# Designing a nanobody against a Nocardia inhibitor I9 domain-containing protein

The target is an inhibitor I9 domain-containing protein from Nocardia.

Target sequence, possibly a single domain of the protein: MQNDSTVFRVRFIPLIDKPSGEDESEFTSRLKSVGAMVIYGEYPDAVTIGATTQAADHIAELPFVRTVDVVIED

Starting nanobody, numbered sequentially along the chain: DVQLVESGGGSVQAGGSLRLSCAASGKTSSIYTIGWFRQAPGKEREGVAAGRTYDGTFYYADSVKGRFTVSLDNAENTVYLQMNSLKPEDTALYYCAASNSLTRWVLDPDLYDYWGQGTQVTVSS

Here is the predicted structure of the unmutated complex.
């Protein structure tokens, strides 16, 4: 099994309406479900995570997530 | 950075086929999302087909589903757009675009930071 974890930055759709506690809970649950770890940050601000590419893609599927960007470190 | 160069455009009769190529160079290992866009005169740039480099999953605009197919050649850092059953409304300047981002809105041009200069496709009736 290949382990290709790296660092991603999660950005959320800009808030037009009030933020939803349900969206924050869903984000936290998805992180646990896919085995991603928060490095720093919190919804609705950008959140930096450690994750495999597949895990990051599942996070990007959330309807309130705008982008998940690879952070280029090396 | 990343440089993208499109080729393969041209003129073709309705019902014909063309294959576009996009050669990528530079820091291509950090590209997660790649796609094809087009812009006809007087219209906004629109997504045609785009998706993930890591697993080859691609999404298509409804207007091209069943007619256009994207494929990747990672050994050559090249993405292809096979366009079949071409129609006059497919006439446009076609662009290859790439992003370091994963998103569900893969056909949204605002997500893409790297763009080629485009290749013209003209379909005559």
């Amino acid at each position: 099994m290949q382990n290709d974890s790296t660092v991603f930055r999660v950005r959320f759709i800009p808030l037009i309406d009030k933020p939803s506690g349900e969206d924050e809970s869903e984000f936290t649950s998805r992180l646990k479900s896919v085995g991603a770890m928060v490095i720093y940050g919190e919804y609705p601000d950008a959140v930096t995570i450690g994750a495999t590419t597949q895990a990051a893609d599942h996070i990007a599927e959330l309807p309130f997530v705008r982008t998940v960007d690879v952070v280029i470190e090396d | 950075d990343v440089q993208l160069v499109e080729s393969g455009g041209g003129s073709v009769q309705a019902g014909g086929s063309l294959r576009l190529s996009c050669a990528a160079s530079g820091k291509t290992s950090s590209i997660y999302t790649i796609g094809w866009f087009r812009q006809a005169p007087g219209k906004e740039r629109e997504g045609v087909a785009a998706g993930r480099t890591y697993d080859g999953t691609f999404y298509y605009a409804d207007s091209v589903k069943g007619r256009f197919t994207v494929s990747l050649d990672n050994a050559e850092n090249t993405v292809y757009l096979q366009m079949n059953s071409l129609k006059p409304e497919d006439t446009a300047l076609y662009y290859c675009a790439a992003s370091n981002s994963l998103t569900r809105w893969v056909l949204d041009p605002d997500l893409y930071d790297y763009w080629g200069q485009g290749t013209q496709v003209t379909v005559s009736s």

All structures and effects described here come from computation, and none has been measured in an experiment.

## 1. p.Ser30Ala and p.Arg52Tyr

The first variant makes two swaps in the starting nanobody, which is the initial incumbent. Ser30, in CDR1, only grazes the target's Ile72. Arg52, in CDR2, lies against the target's helical Asp57 and forms a salt bridge with it.

The predicted effect is negative, and no reliable pose emerges. Tyrosine cannot supply the positive charge that pairs with Asp57, a plausible cause, although the two swaps share the result.

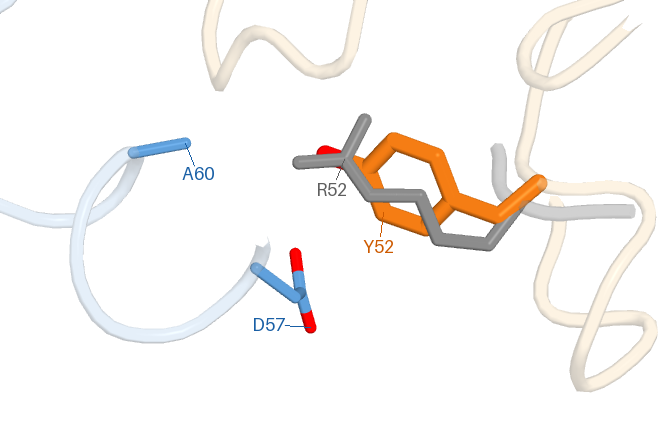
The p.Arg52Tyr swap near target Asp57 and Ala60, with the old side chain in gray, the new one in orange and target residues in blue. The close-ups each come from a single predicted structure, whose polar contacts are dashed; only those that persist from model to model count as bonds in the text.

## 2. p.Leu111Asp

Leu111, in the binder's CDR3, brushes the target's strand residues Arg66 and Thr67. This variant replaces it with aspartate.

The swap has a negative predicted effect and leaves the complex uncertain. An acid might seem a natural partner for Arg66, but leucine's nonpolar bulk may matter more, perhaps in supporting the loop.

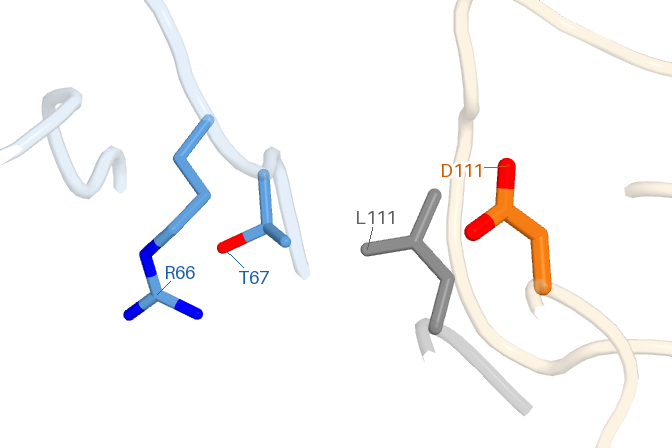
The p.Leu111Asp swap beside target Arg66 and Thr67.

## 3. p.Arg52His

Here the binder's Arg52, the salt-bridge partner of target Asp57, is changed on its own to histidine.

Again the predicted effect is negative, with no dependable pose. Histidine is shorter and mostly uncharged at neutral pH. Together with the tyrosine variant, this suggests that the position needs arginine's reach, its charge or both.

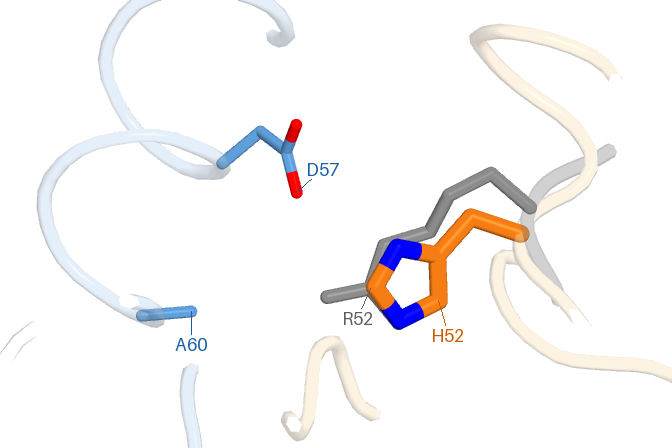
The p.Arg52His swap near target Asp57 and Ala60.

## 4. p.Tyr32Asn and p.Leu111Lys

Tyr32, in CDR1, rests against the target's Phe8, Thr53 and Val70, while binder Leu111 lightly touches target Arg66 and Thr67.

For this pair the predicted effect is negative, and the binder cannot be placed with confidence. Asparagine removes a ring from a largely nonpolar patch, and lysine brings positive charge near Arg66. Either could be responsible.

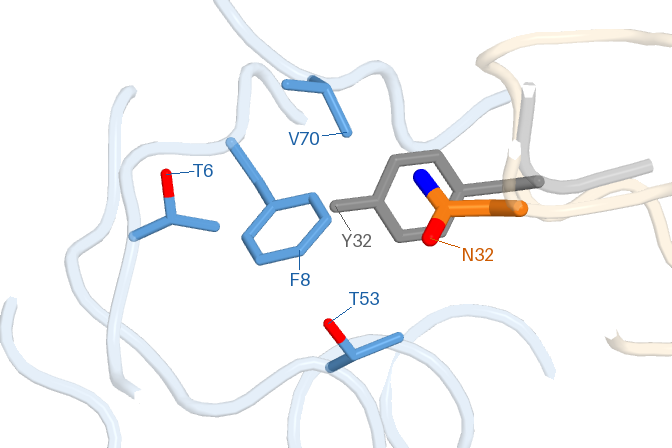
The p.Tyr32Asn swap with target Thr6, Phe8, Thr53 and Val70.

## 5. p.Tyr32Phe

This swap removes just the hydroxyl from binder Tyr32, whose side chain meets target Phe8, Thr53 and Val70.

The predicted effect is about neutral, so the incumbent stays. Phenylalanine keeps the same partners, and the binder's Trp105 picks up contact with target Arg66. The ring appears sufficient for packing here.

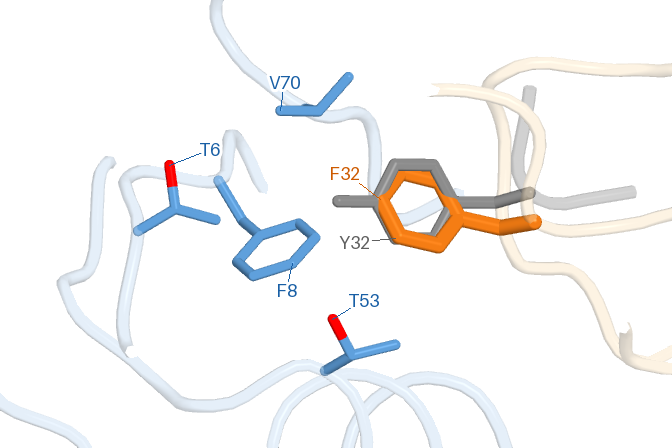
The p.Tyr32Phe swap with target Thr6, Phe8, Thr53 and Val70.

## 6. p.Ser101Gln and p.Arg104Tyr

Both swaps fall in CDR3. Ser101 sits against target Thr67 and hydrogen-bonds to Asp69, and binder Arg104 lies across target Glu61 and Pro63.

Together they have a negative predicted effect and yield no trustworthy pose. Glutamine may be too long to reproduce serine's hydrogen bond, or tyrosine's rigid ring may fit poorly. The variant cannot separate these possibilities.

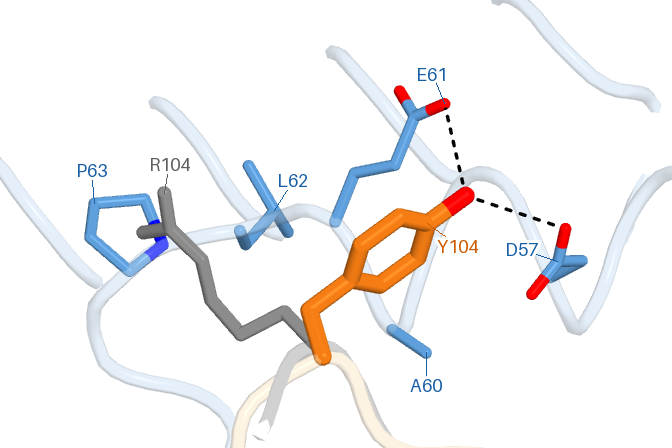
The p.Arg104Tyr swap near target Asp57, Ala60, Glu61, Leu62 and Pro63.

## 7. p.Arg104Ile

The binder's Arg104 packs against target Glu61 and Pro63, where a helix gives way to a loop, but forms no salt bridge there. It now becomes isoleucine.

The predicted effect is strongly positive, and this variant becomes the incumbent. Ile104 keeps the contact with Glu61 and gives up Pro63. Binder Arg52 gains a salt bridge to Glu61, and binder Leu102 now packs against target Val68. In exchange, Arg52 loses its packing on Asp57, binder Tyr54 loses its hydrogen bond to that residue, and binder Asp55 ends up near the similarly charged Glu61.

A compact hydrophobic side chain may let the loop settle more snugly while leaving Glu61 available to Arg52. A nearby acid does not necessarily call for a basic residue.

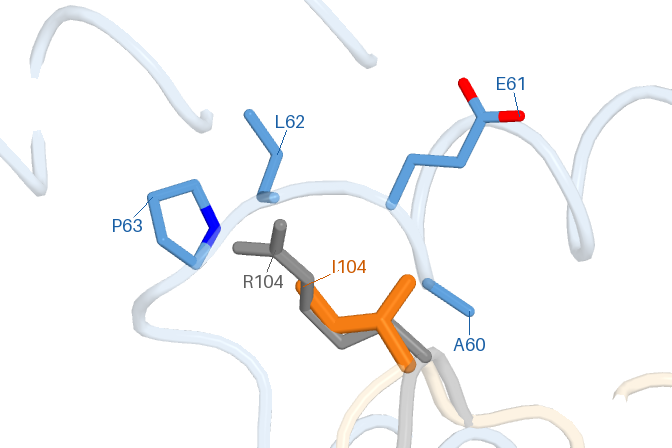
The p.Arg104Ile swap near target Ala60, Glu61, Leu62 and Pro63.

## 8. p.Tyr54Phe

In the new incumbent, Tyr54 of CDR2 lies along the target helix at Thr53, Gln54 and Asp57. The swap takes away its hydroxyl.

The result is a strongly negative predicted effect. Phenylalanine touches the same residues, while binder Leu111 loses its packing on target Thr67. The contacts do not explain so large a drop, since the hydrogen bond to Asp57 is already absent in the incumbent.

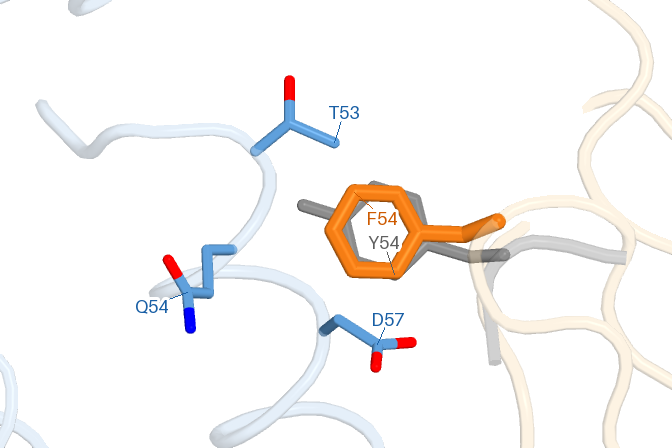
The p.Tyr54Phe swap against target Thr53, Gln54 and Asp57.

## 9. p.Leu111Phe

The incumbent's Leu111 now packs against target Arg66 and Thr67. Phenylalanine offers a larger, flatter hydrophobic group.

Its predicted effect is strongly negative, and no convincing pose is found. Being nonpolar is apparently not enough at this position, where a ring may crowd the loop or the target strand.

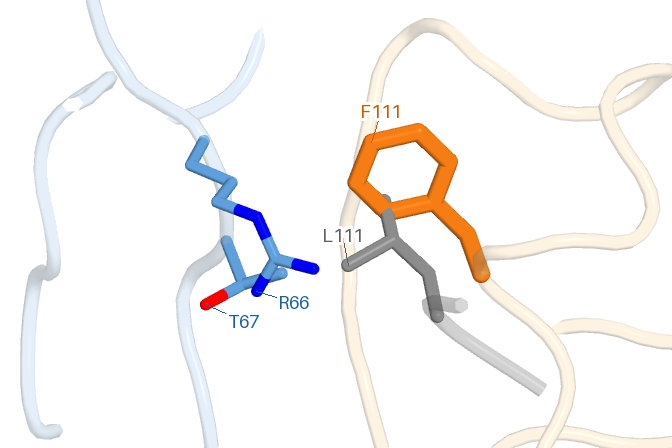
The p.Leu111Phe swap beside target Arg66 and Thr67.

## 10. p.Leu111Gln

The same binder leucine, resting on target Arg66 and Thr67, is swapped for glutamine, which is similar in size but polar.

This too has a strongly negative predicted effect, with the binder's placement unresolved. Taken with the aspartate and phenylalanine results, it points toward a need for a medium-sized aliphatic side chain.

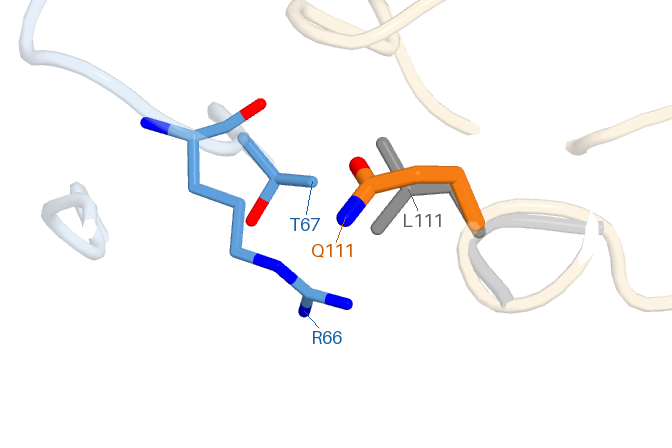
The p.Leu111Gln variant laid onto the earlier design's pose, with target Arg66 and Thr67.

## 11. p.Leu102Val

Leu102, in CDR3, nestles against Ala56 and Asp57 of the target helix and Val68 of the strand. Its backbone also hydrogen-bonds to the backbone of Val68.

With valine, the predicted effect is strongly negative and the pose becomes unreliable. Valine is shorter and branches nearer the backbone, so it probably cannot fill the space between helix and strand.

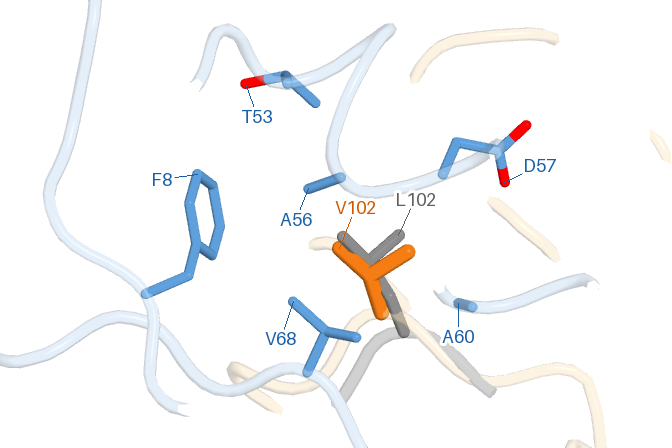
The p.Leu102Val swap among target Phe8, Thr53, Ala56, Asp57, Ala60 and Val68.

## 12. p.Ile104Val

Binder Ile104 leans on target Glu61. Valine keeps its branching but is one carbon smaller.

Small as the swap is, the predicted effect is strongly negative, and no credible pose results. The advantage over arginine therefore seems to involve more than removing charge or bulk. Isoleucine's particular length and shape probably count too.

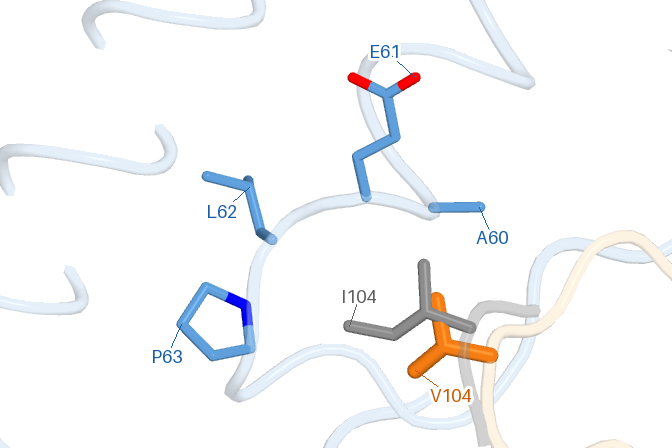
The p.Ile104Val swap near target Ala60, Glu61, Leu62 and Pro63.

## 13. p.Asn100Ser and p.Leu111Ile

This variant changes two CDR3 residues. Asn100 makes only glancing contact with target Asp69, and Leu111 packs against target Arg66 and Thr67.

The predicted effect is positive, and both swaps are carried into the new incumbent. Ser100 still just grazes Asp69, and Ile111 touches Arg66 and Thr67 more lightly than leucine does. These contacts do not account for the gain, which may come from the loop's own shape. Neither swap can be credited alone, though isoleucine fits the apparent aliphatic preference at 111.

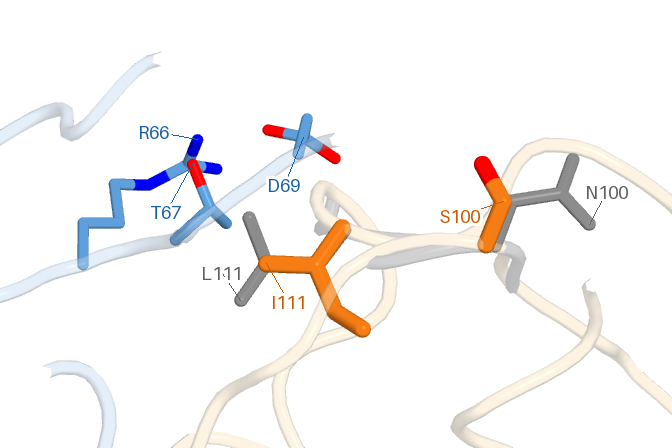
The p.Leu111Ile and p.Asn100Ser swaps with target Arg66, Thr67 and Asp69.

## 14. p.Asp55Ser

Asp55, in CDR2, sits close to the target's Asp57 and Glu61, which share its negative charge. Serine removes that charge from the binder.

The predicted effect proves strongly negative. Ser55 hardly reaches Asp57. Binder Arg52 loses a hydrogen bond to the backbone of target Asp57, and binder Trp105 loses one to the backbone of target Pro63. New packing of Arg52 on Asp57, and of binder Tyr32 on target Val70, does not compensate. Asp55 may help position Arg52, a role that could outweigh the repulsion.

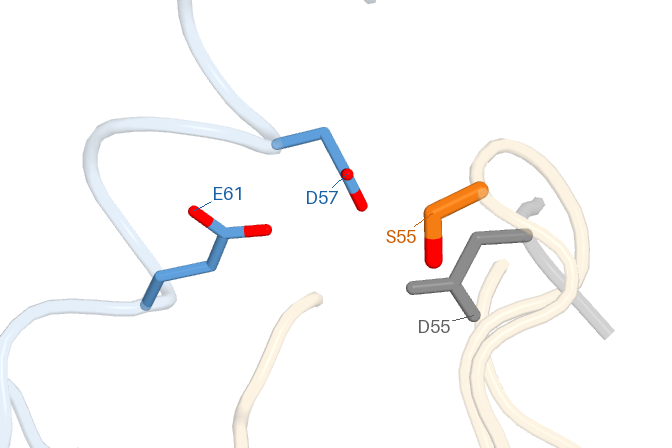
The p.Asp55Ser swap near target Asp57 and Glu61.

## 15. p.Ser101Asp

Binder Ser101, which lies against target Thr67 and hydrogen-bonds to Asp69, becomes aspartate.

A strongly negative predicted effect follows, without a well-defined pose. The swap replaces a hydrogen-bond donor with a larger, negative group beside Asp69. Along with the earlier glutamine variant, it is consistent with a need for a small neutral donor.

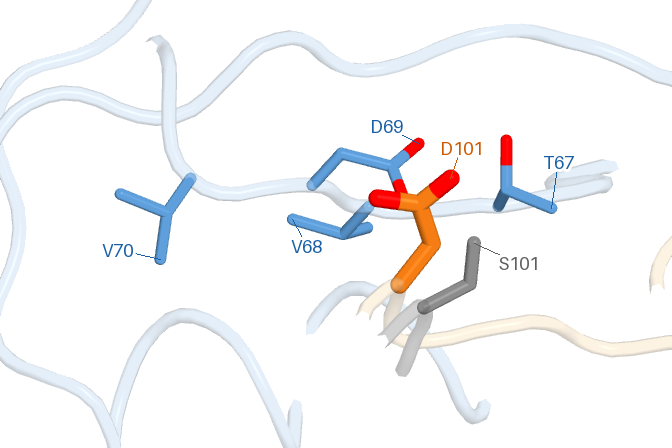
The p.Ser101Asp variant laid onto the earlier design's pose, with target Thr67, Val68, Asp69 and Val70.

## 16. p.Tyr54Phe and p.Asp55Ser

Two CDR2 swaps are now combined. Tyr54 covers target Thr53, Gln54 and Asp57, and binder Asp55 lies near target Asp57 and Glu61.

The predicted effect is negative, though less severe than for p.Asp55Ser alone. Phe54 retains the helix contacts, and Ser55 only skims Asp57. Elsewhere the same packing is gained and the same hydrogen bonds are lost as in variant 14. The contacts leave the milder penalty unexplained, but the swaps evidently do not simply add up.

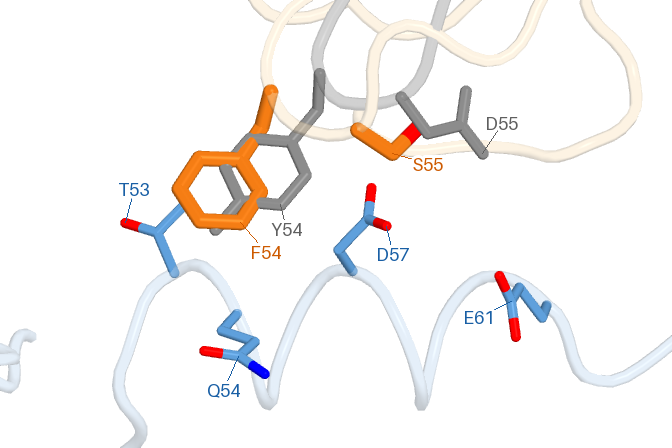
The p.Tyr54Phe and p.Asp55Ser swaps with target Thr53, Gln54, Asp57 and Glu61.

## 17. p.Asp55Ser and p.Ser99Thr

The swap at binder Asp55, near target Asp57 and Glu61, is paired with one at Ser99, a CDR3 residue with no persistent target contact.

Here the predicted effect is strongly negative. Thr99 also makes no lasting contact, and Ser55 just brushes Asp57. Binder Arg52 and Trp105 again lose their hydrogen bonds to the target backbone at Asp57 and Pro63, and binder Tyr54 slips off target Thr53. The same bonds disappear in every Ser55 variant, which supports an organizing role for Asp55.

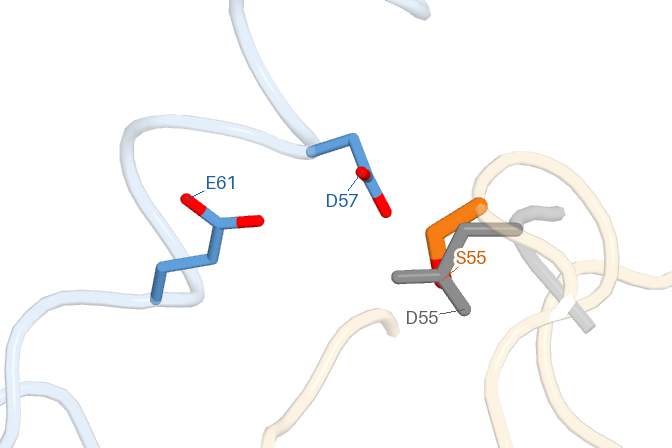
The p.Asp55Ser swap of this variant near target Asp57 and Glu61.

## 18. p.Tyr54Lys

Binder Tyr54 spans target Thr53, Gln54 and Asp57. Lysine brings a flexible, positively charged side chain to this stretch of helix.

On balance, the predicted effect is negative. Lys54 packs against Asp57 and forms a salt bridge with it, but gives up Thr53 and Gln54. Binder Arg52 gains packing on target Glu61 while losing its hydrogen bond to the Asp57 backbone. The new charge pair seems not to repay these losses.

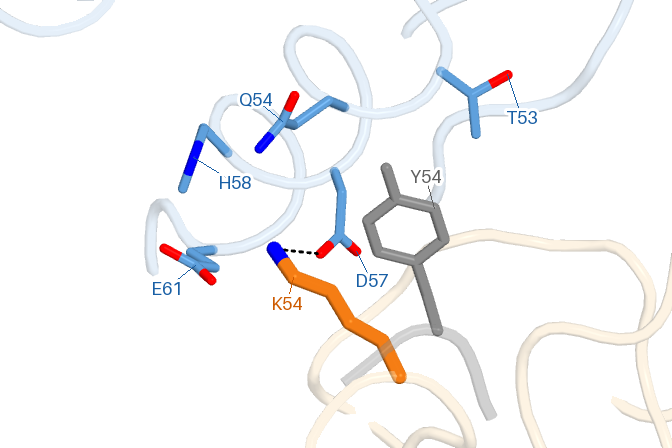
The p.Tyr54Lys swap near target Thr53, Gln54, Asp57, His58 and Glu61.

## 19. p.Tyr54Asp and p.Ser100Asp

Aspartate replaces both binder Tyr54, which lies on target Thr53, Gln54 and Asp57, and binder Ser100, which grazes target Asp69.

The predicted effect of the pair is strongly negative, and the complex cannot be modelled with confidence. Each swap puts an acid near a target acid, and the first also removes a ring. Repulsion and lost packing are plausible causes, but their shares are unknown.

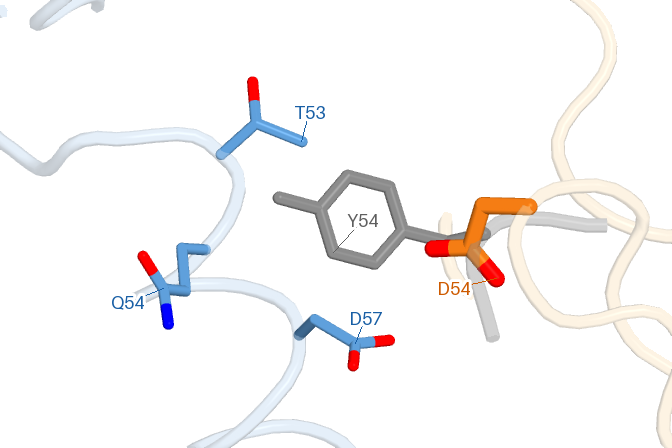
The p.Tyr54Asp variant laid onto the earlier design's pose, with target Thr53, Gln54 and Asp57.

## The final design

The best design overall is variant 13, which carries p.Asn100Ser, p.Arg104Ile and p.Leu111Ile. Relative to the start, the combined predicted effect is strongly positive, and the interface is modelled with confidence.

Final nanobody sequence: DVQLVESGGGSVQAGGSLRLSCAASGKTSSIYTIGWFRQAPGKEREGVAAGRTYDGTFYYADSVKGRFTVSLDNAENTVYLQMNSLKPEDTALYYCAASSSLTIWVLDPDIYDYWGQGTQVTVSS

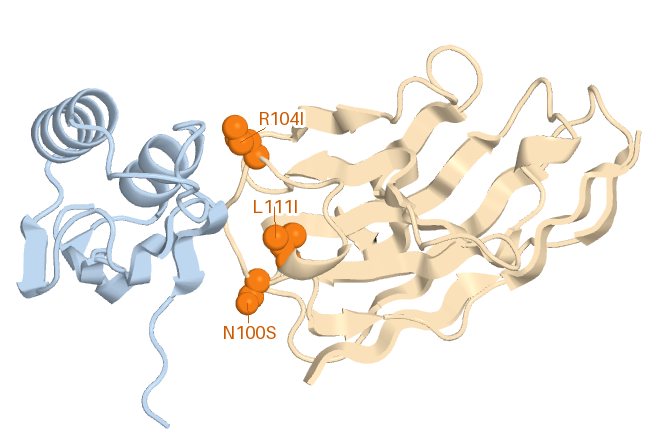
The final complex, with the target in pale blue, the binder in pale orange and the side chains that differ from the start as orange spheres.

## What this target wants from a binder

Along the target helix, the predictions favor binder Arg52 pairing with the acidic Asp57 and Glu61, and binder Tyr54 covering Thr53, Gln54 and Asp57. They also favor keeping binder Asp55 despite its acidic neighbors. At binder position 32, which touches target Thr53 in the final model, tyrosine and phenylalanine perform alike in the starting design.

In CDR3, the predictions favor precisely sized side chains: Ser101 as a small donor to target Asp69, Leu102 between the target's helix and Val68, and Ile104 against target Glu61. Position 111 appears to need an aliphatic residue, with isoleucine favored in combination with Ser100.

Other CDR3 residues contribute to the modelled interface but are untested by swaps. Thr103 packs on target Thr67 and hydrogen-bonds to the Arg66 backbone, and binder Asp108 forms a salt bridge with Arg66. Binder Trp105 lies against target Ile13, Pro63 and Arg66 and hydrogen-bonds to the backbone at Pro63 and Val65.

The predictions argue against shrinking binder residues 102 or 104 to valine, placing polar or aromatic groups at 111, adding acids near target Asp57 or Asp69, and trading Tyr54's broad contact for a salt bridge.